Our target is the bacterial pyrroloquinoline quinone biosynthesis peptide chaperone PqqD: MTTPHATPQAIPRLRRGVRCAYDRTRDTDVVLFPEGVLLLNPTASAVLDACDGATSIAAITHTLATEFHGVQATDILDLLTRLAARRVVDLD

We start from this antibody Fv: VH: EVQLVQSGAEVKKPGSSVKVSCKASGGTFRDFAISWVRQAPGQGLEWMGGIIPSSGTTNYAQKFQGRVTITADESTSTAYMELSSLRSEDTAVYYCARRNPKDPFRFDSWGQGTLVTVSS VL: NFMLTQPHSVSESPGKTVTISCTRSSGRIGPFLLYWYQQRPGSAPTTVIYRGRKRPSGVPDRFSGSIDSSSNSASLTISGLKTEDEADYYCQSFDAVKALFVFGGGTKLTVL

Backbone model:
Amino acid sequence: MTTPHATPQAIPRLRRGVRCAYDRTRDTDVVLFPEGVLLLNPTASAVLDACDGATSIAAITHTLATEFHGVQATDILDLLTRLAARRVVDLD
Amino acid sequence: EVQLVQSGAEVKKPGSSVKVSCKASGGTFRDFAISWVRQAPGQGLEWMGGIIPSSGTTNYAQKFQGRVTITADESTSTAYMELSSLRSEDTAVYYCARRNPKDPFRFDSWGQGTLVTVSS
Amino acid sequence: NFMLTQPHSVSESPGKTVTISCTRSSGRIGPFLLYWYQQRPGSAPTTVIYRGRKRPSGVPDRFSGSIDSSSNSASLTISGLKTEDEADYYCQSFDAVKALFVFGGGTKLTVL
Repeated sequence: MTTPHATPQAIPRLRRGVRCAYDRTRDTDVVLFPEGVLLLNPTASAVLDACDGATSIAAITHTLATEFHGVQATDILDLLTRLAARRVVDLD
Repeated sequence: EVQLVQSGAEVKKPGSSVKVSCKASGGTFRDFAISWVRQAPGQGLEWMGGIIPSSGTTNYAQKFQGRVTITADESTSTAYMELSSLRSEDTAVYYCARRNPKDPFRFDSWGQGTLVTVSS
Repeated sequence: NFMLTQPHSVSESPGKTVTISCTRSSGRIGPFLLYWYQQRPGSAPTTVIYRGRKRPSGVPDRFSGSIDSSSNSASLTISGLKTEDEADYYCQSFDAVKALFVFGGGTKLTVL
């Protein structure tokens, strides 16, 4: 069994069956998927918003670095690797 | 509470330039990101560009590329937008807006607007 | 670049409900980065919905927002309409490919 690893060239897409919502109690965005719930900070929300199946991780990273103070490419790669392992995104 | 105060209205001739200032108070300016949005009379909102003051990183809408320059001065907590080669269709209210520090895609504070009129 | 298309105007009577649509022209509308602003004449815009569905403090709970990926659109819904809701409404999103902010064309809400 091989866990997907995010690379700058990969093109992420939100998997089928994943739903997005807002948790009023925690005041945070969430992703609902068959195996559970994932709480998102604003950076994670922006990354998932950009997972459209047409934009590479490199392009997403460049864009977010121009919009967020302190965003690192490794943080985004790590996030997307964890999301792929949890079957929230596909890295095709 | 963050407040953005802009410079006063301007009347300009075609072909000239205008520089609008936006002074921020409240919060920590280097953590801000400032955008400029204009609105021609009776028209909608149009994003022009923005700056992250701490890095000096700028982005401009393609329509304004080459005519707009956005700068920031951390020491005075002031952002500037300069638009050159003015035409009559540049007549508009120009707003500065702060991008929320926790959600930089939201414009959560707006200046009062600066009317720039371009006429001969 | 994508565009955000809104109806030019909508009208409805006090006490009724109105929905203002915001449709993305190309590429998939994302689940979170959708914002709604209210602008009264002579005033700067103010946020009424952020991140597709959240209300800032002070915005009445009769304002709600949603994003529907199947129609590639977002909606602002205002229930229990009041005459004070008469304003221009703009949706806004972000183009991750171009690093650009995109506003919809705006919708004039008339409360009759």

Every structure and every effect on binding here is a computed prediction, presumably a reasonable guess, but never a measurement.

We begin with H:P104L + L:F32Y, and owing to this pair the predicted complex weakens greatly. H: and L: mark the binder's heavy and light chains, each numbered sequentially, and residues without a prefix are the target's. Originally H:P104 rests on F68, while L:F32 lies against C20, D29, L40, S45 and L48, its backbone hydrogen-bonded to D49. The variant has no reliable pose, so we cannot single out either substitution. The starting design remains the current lead.

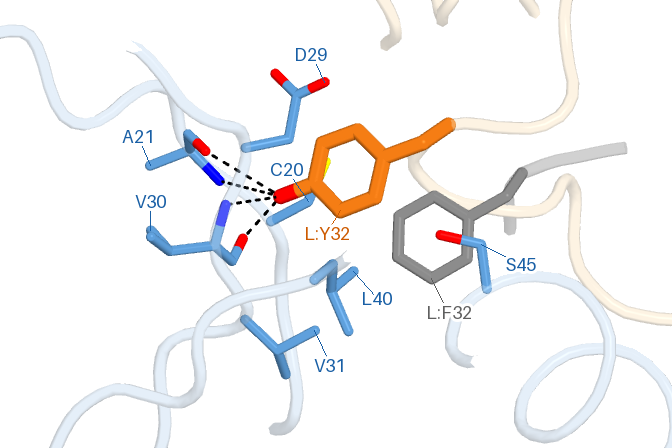
L:F32Y near target residues C20, D29, L40 and S45, with the old side chain gray, the new one orange and the target's residues blue. The close-ups each come from a single predicted structure, whose polar contacts are dashed; the text counts only contacts that most of the models share.

So, the L:F32L variant versus the current lead: the variant is predicted to bind far tighter. The pose shifts, and this CDR-L1 position now meets L40, N41 and P42. L:P31 and L:L33 let go of D49, while L:P31 reaches D29, H:F105 reaches P42, and L:R28 hydrogen-bonds to the V18 backbone. Perhaps a smaller, still nonpolar side chain lets the whole binder settle differently. We carry L:F32L forward.

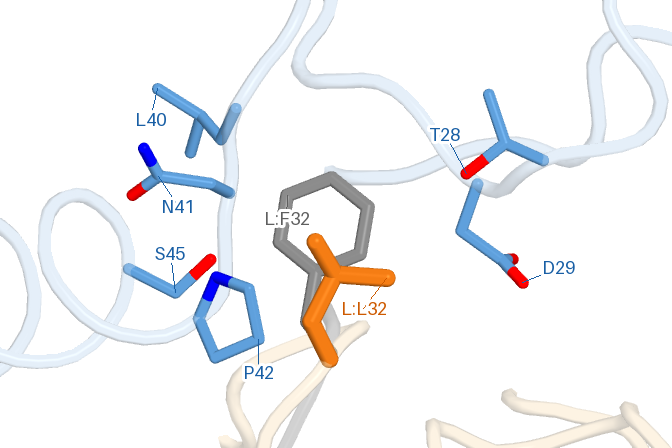
L:F32L near target residues L40, N41 and P42, with the old binder laid onto the new pose.

The modelled interaction made by the H:F105Y variant loses strength against the current lead. In CDR-H3, the phenylalanine covers P42, T43 and A46. Tyrosine keeps those, touches F68 and hydrogen-bonds to T43, but the bond from L:R28 to V18 disappears. The hydroxyl may not repay the cost of leaving water, and we keep phenylalanine.

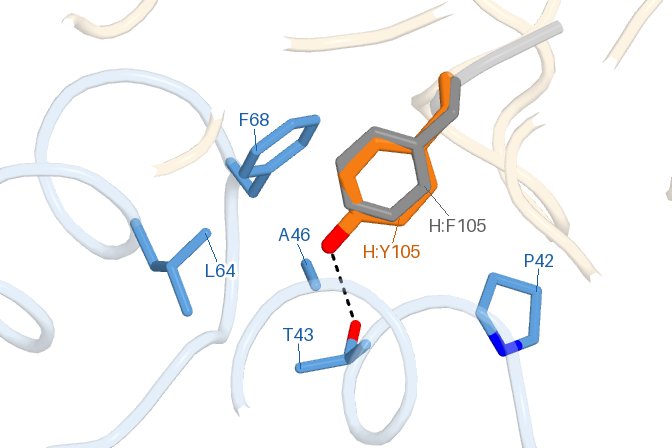
H:F105Y beside target residues P42, T43, A46 and F68.

What is modelled in this step is L:L32R, and it appears to impair binding severely. Where leucine sits against L40, N41 and P42, arginine leaves us without a trustworthy pose. A long, charged side chain plausibly suits this partly nonpolar patch poorly. Leucine stays.

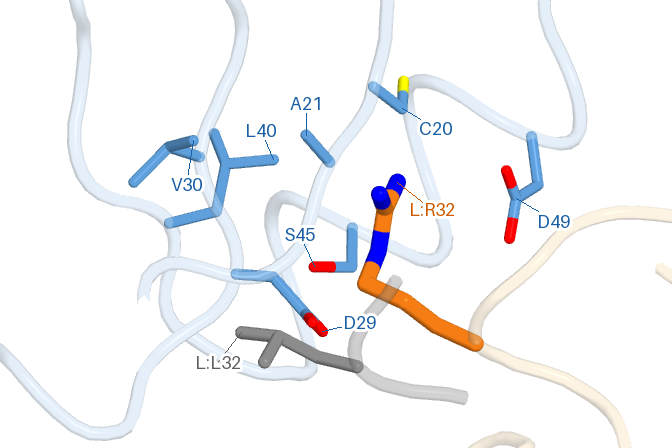
L:L32R with target residues C20, D29, L40, S45 and D49.

With L:F94H installed, we expect a greatly inferior binder. This CDR-L3 phenylalanine leans on E67, and histidine adds a hydrogen bond to that contact. However, H:R99 loses its salt bridge to E67, L:R28 releases V18 and L:P31 leaves D29. New contacts, including H:S54 with target H69, apparently do not compensate. A polar ring may disturb the way the glutamate is held, so phenylalanine stays.

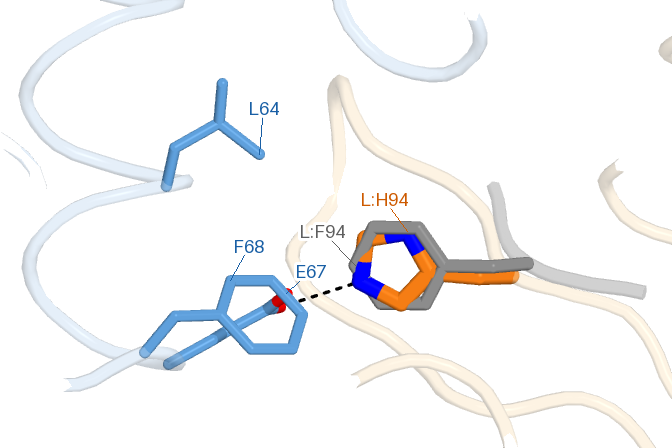
L:F94H beside target residues L64, E67 and F68.

Next comes L:R28F, and its computed effect is about neutral for binding. In CDR-L1, arginine's hydrogen bond to the V18 backbone gives way to a ring lying against L14, V18, R19 and C20, and L:S69 also meets R19. It looks like an even trade of polar for nonpolar contact. The current lead keeps its arginine.

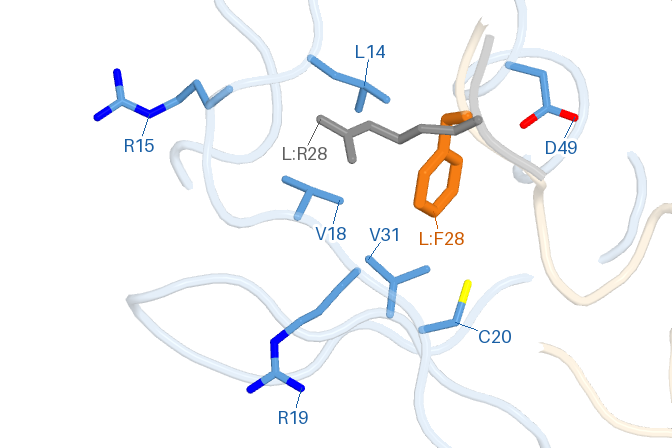
L:R28F among target residues L14, V18, R19 and C20.

Owing to H:D103M, the predicted complex weakens. This CDR-H3 aspartate only grazes P42, and methionine finds no lasting contact with the target. The contacts do not explain the loss, and we retain aspartate.

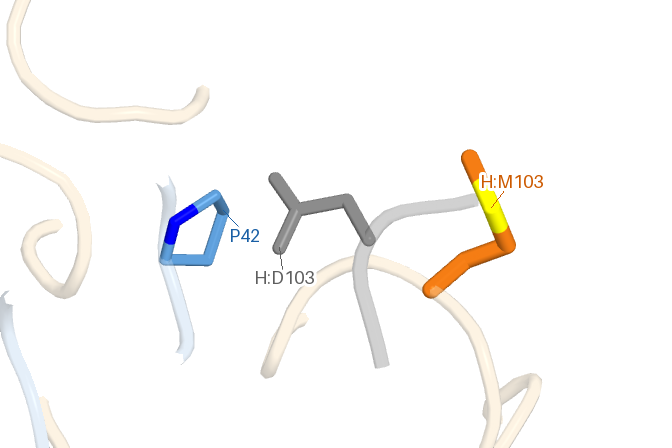
H:D103M near target residue P42.

So, H:I52Y + L:F94H versus the current lead: the variant is predicted to bind far more weakly. In CDR-H2, isoleucine touches E67, and tyrosine extends to T66 and hydrogen-bonds to the E67 backbone. The histidine again bonds to E67. Meanwhile L:L33 slips from P42 and A46 onto D49, and L:R28 loses V18. Since L:F94H alone already does great harm, we cannot judge the tyrosine separately. Neither is kept.

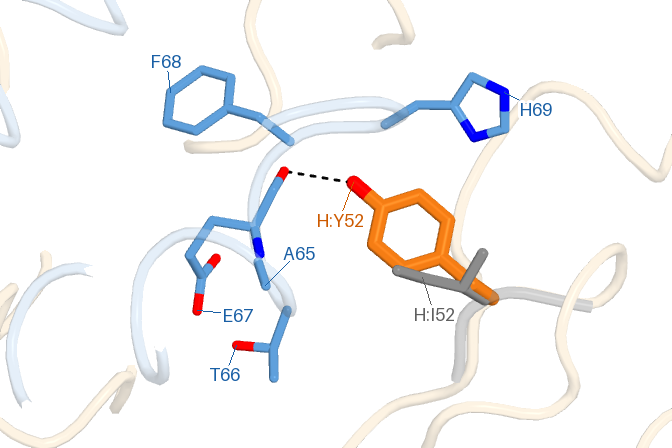
H:I52Y beside target residues T66, E67, F68 and H69.

The modelled interaction made by the H:R99K variant gains strength over the current lead. Both side chains form a salt bridge from CDR-H3 to E67, but with lysine, H:D103 also settles against P42 and L:F94 against T63. The more compact charged group may preserve the pairing while letting nearby loops fit more closely. This variant becomes the current lead.

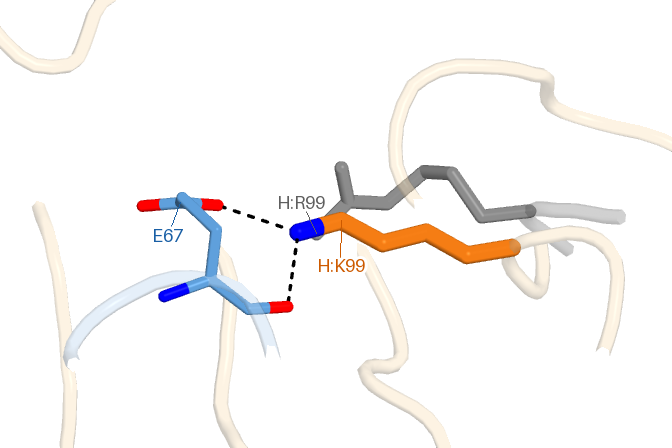
H:R99K with target residue E67.

What is modelled now is L:L33K, and it appears to impair binding greatly. This CDR-L1 leucine lies across P42, S45 and A46 on a target helix. Lysine instead hydrogen-bonds to S45 and pairs with D49, while L:R53 loses both Y22 and its salt bridge to D29, and H:D103 leaves P42. The new charge pair seems a poor exchange for nonpolar coverage of the helix. We keep leucine.

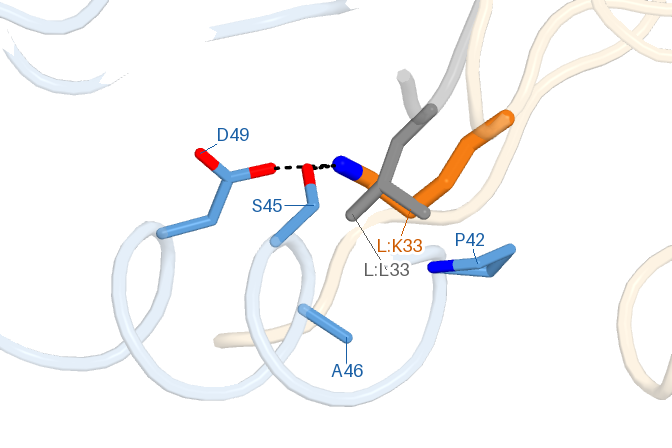
L:L33K beside target residues P42, S45, A46 and D49.

With H:P104N + L:A96W installed, the binder is expected to prove far inferior. Asparagine keeps proline's contact with F68 and adds a hydrogen bond to the E67 backbone. In CDR-L3, where alanine meets only A46, tryptophan also spreads over D49, A50, T63 and L64 and hydrogen-bonds to D49. Yet H:I52 comes off F68, and H:D103 and H:F105 come off P42. The added contacts may displace the heavy chain, though we cannot say which substitution is responsible. Both are dropped.

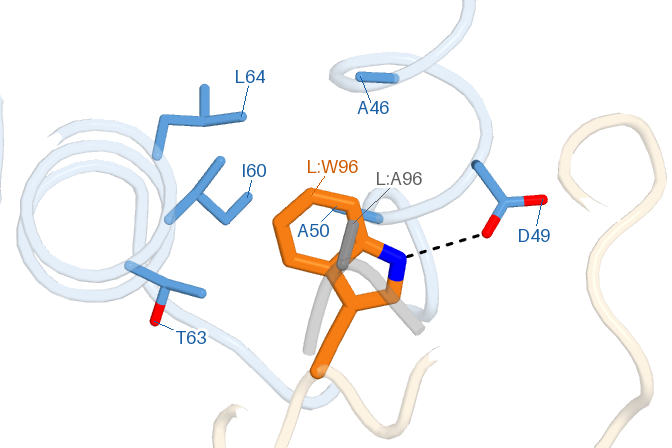
L:A96W among target residues A46, D49, A50, T63 and L64.

Next comes H:A33T + L:G30R, and the computed effect is favorable for binding. In CDR-H1, alanine only brushes E67, and threonine only brushes E67 and H69. In CDR-L1, glycine hardly reaches D49, whereas arginine lies along L48 and D49 and forms a salt bridge with the latter. The backbones of H:D31 and H:F32 gain hydrogen bonds to target H69, and H:F105 gains T43, though H:D103 leaves P42. The salt bridge is a tempting explanation, but either substitution could contribute. Both enter the current lead.

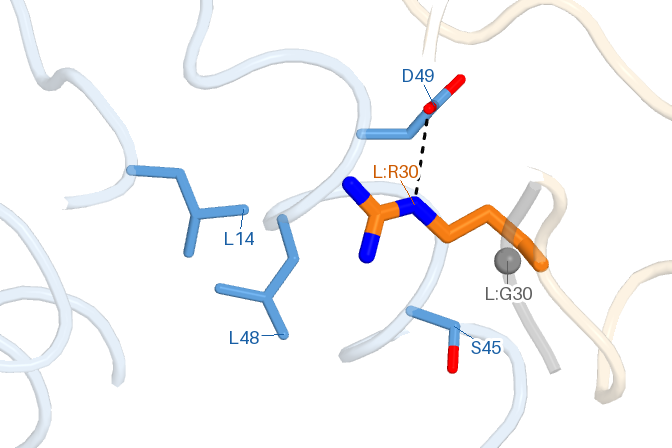
L:G30R near target residues L14, S45, L48 and D49.

Owing to L:L33V, the predicted complex weakens. Leucine spans P42, S45 and A46, while valine reaches only P42. Taken with the lysine result, this suggests that the position needs both nonpolar character and enough length to cover the helix. Leucine remains.

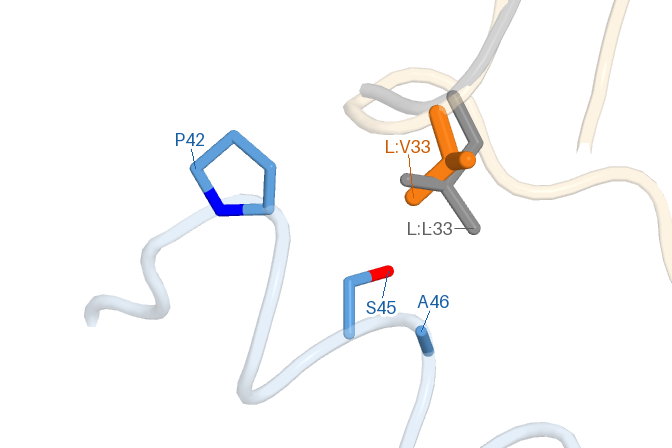
L:L33V beside target residues P42, S45 and A46.

So, the L:A99S variant versus the current lead: they are predicted to bind about equally. Alanine and serine both rest against T63 from CDR-L3, and the hydroxyl picks up no hydrogen bond to the target. Either small side chain seems to fit, and we stay with alanine.

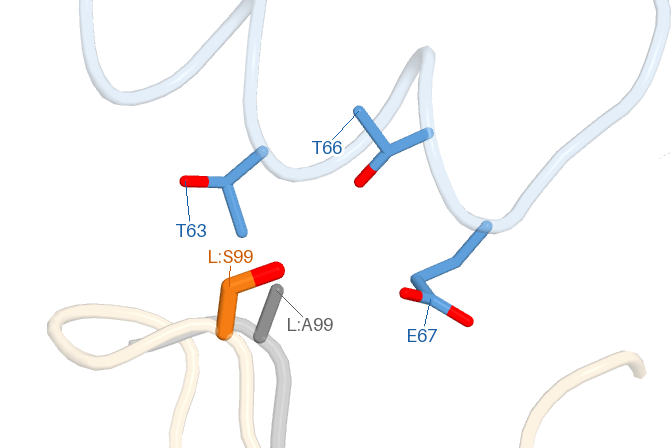
L:A99S near target residues T63, T66 and E67.

The modelled interaction made by the L:L32S variant loses a great deal of strength against the current lead. Leucine by now nestles against D29, L40, N41 and P42, and serine merely skims that surface. With phenylalanine and arginine also faring much worse than leucine, we can infer a preference for a medium-sized aliphatic side chain. We keep leucine.

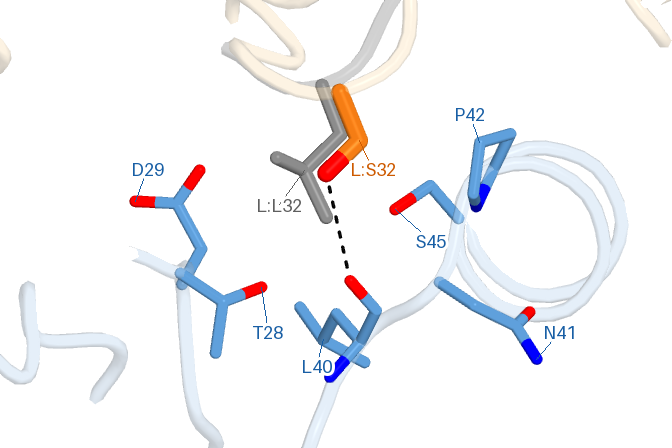
L:L32S among target residues D29, L40, N41 and P42.

What is modelled in this step is H:T57Y, and it appears to impair binding. Either residue touches T66 from CDR-H2, so the differences lie elsewhere. H:T33 gains a hydrogen bond to the E67 backbone and L:F94 meets A46, but H:K99 loses its own bond to that backbone, and H:D31 and H:F32 lose theirs to H69. The larger ring may nudge this network out of register. Threonine stays.

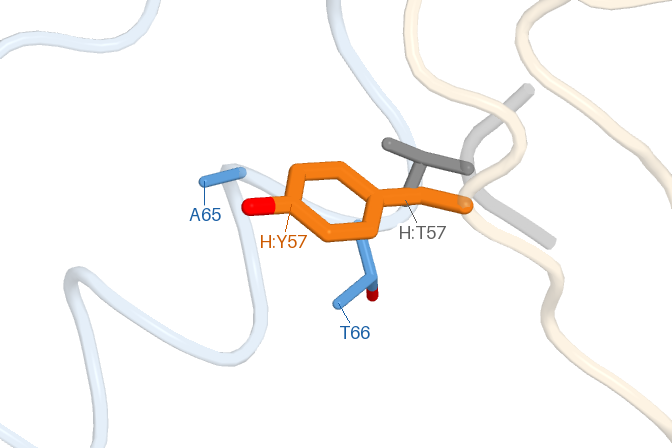
H:T57Y beside target residues A65 and T66.

With L:F94W installed, we expect an inferior binder. Tryptophan contacts E67 and F68 just as phenylalanine does, and H:K99 gains F68. Farther away, L:L32 loses D29 and L:K54 loses its salt bridge to D27. Extra bulk may shift the light chain, and with histidine also unfavorable, both ring size and polarity seem to matter. We retain phenylalanine.

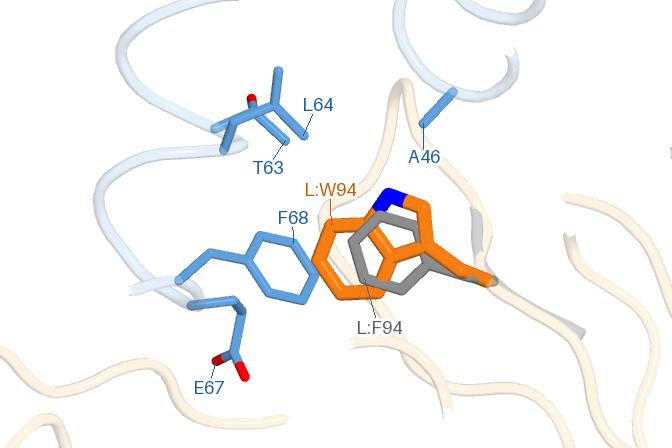
L:F94W among target residues A46, T63, L64, E67 and F68.

The best design overall, predicted to bind far better than the start, carries H:A33T + H:R99K + L:G30R + L:F32L: VH: EVQLVQSGAEVKKPGSSVKVSCKASGGTFRDFTISWVRQAPGQGLEWMGGIIPSSGTTNYAQKFQGRVTITADESTSTAYMELSSLRSEDTAVYYCARKNPKDPFRFDSWGQGTLVTVSS VL: NFMLTQPHSVSESPGKTVTISCTRSSGRIRPLLLYWYQQRPGSAPTTVIYRGRKRPSGVPDRFSGSIDSSSNSASLTISGLKTEDEADYYCQSFDAVKALFVFGGGTKLTVL

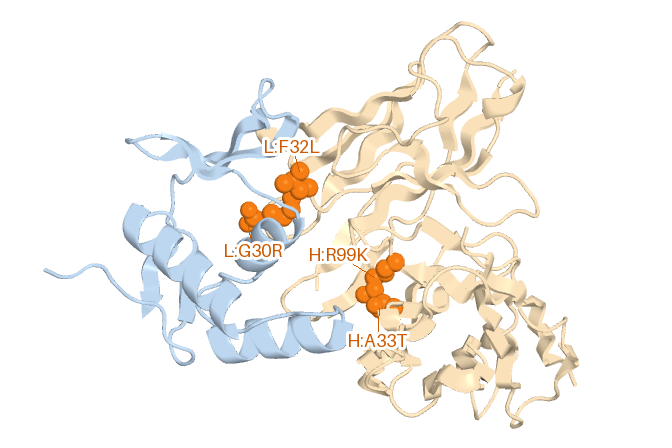
The whole final complex, with the target pale blue, the binder pale orange and the side chains that differ from the start as orange spheres.

What does PqqD want from a binder? Along the stretch from L40 to A46, the predictions favor nonpolar side chains of well-matched size: L:L32 above all, L:L33 across the helix, and H:F105 reaching from P42 over to F68. Around E67 and F68, they favor lysine over arginine for the salt bridge from H:K99, with the plain aromatic ring of L:F94 alongside. H:I52, H:N59, H:P104 and L:F101 complete that patch, though none is tested alone, and the small H:T57 seems to leave the backbone bonds to H69 undisturbed.

The favored model also meets the target's aspartates with positive charges: L:R24 and L:R30 at D49, L:R53 at D29, and L:K54 at D27. The benefit of L:R30 is seen only together with H:T33. There is some freedom at L:R28, which tolerates phenylalanine, and at L:A99, which tolerates serine.

The predictions argue against charging or shortening L:L32 and L:L33, making L:F94 or H:F105 more polar, enlarging L:F94 or H:T57, and replacing H:D103 with methionine. They also caution against trusting a new hydrogen bond or salt bridge on its own, because on this target a local gain often comes with lost contacts elsewhere.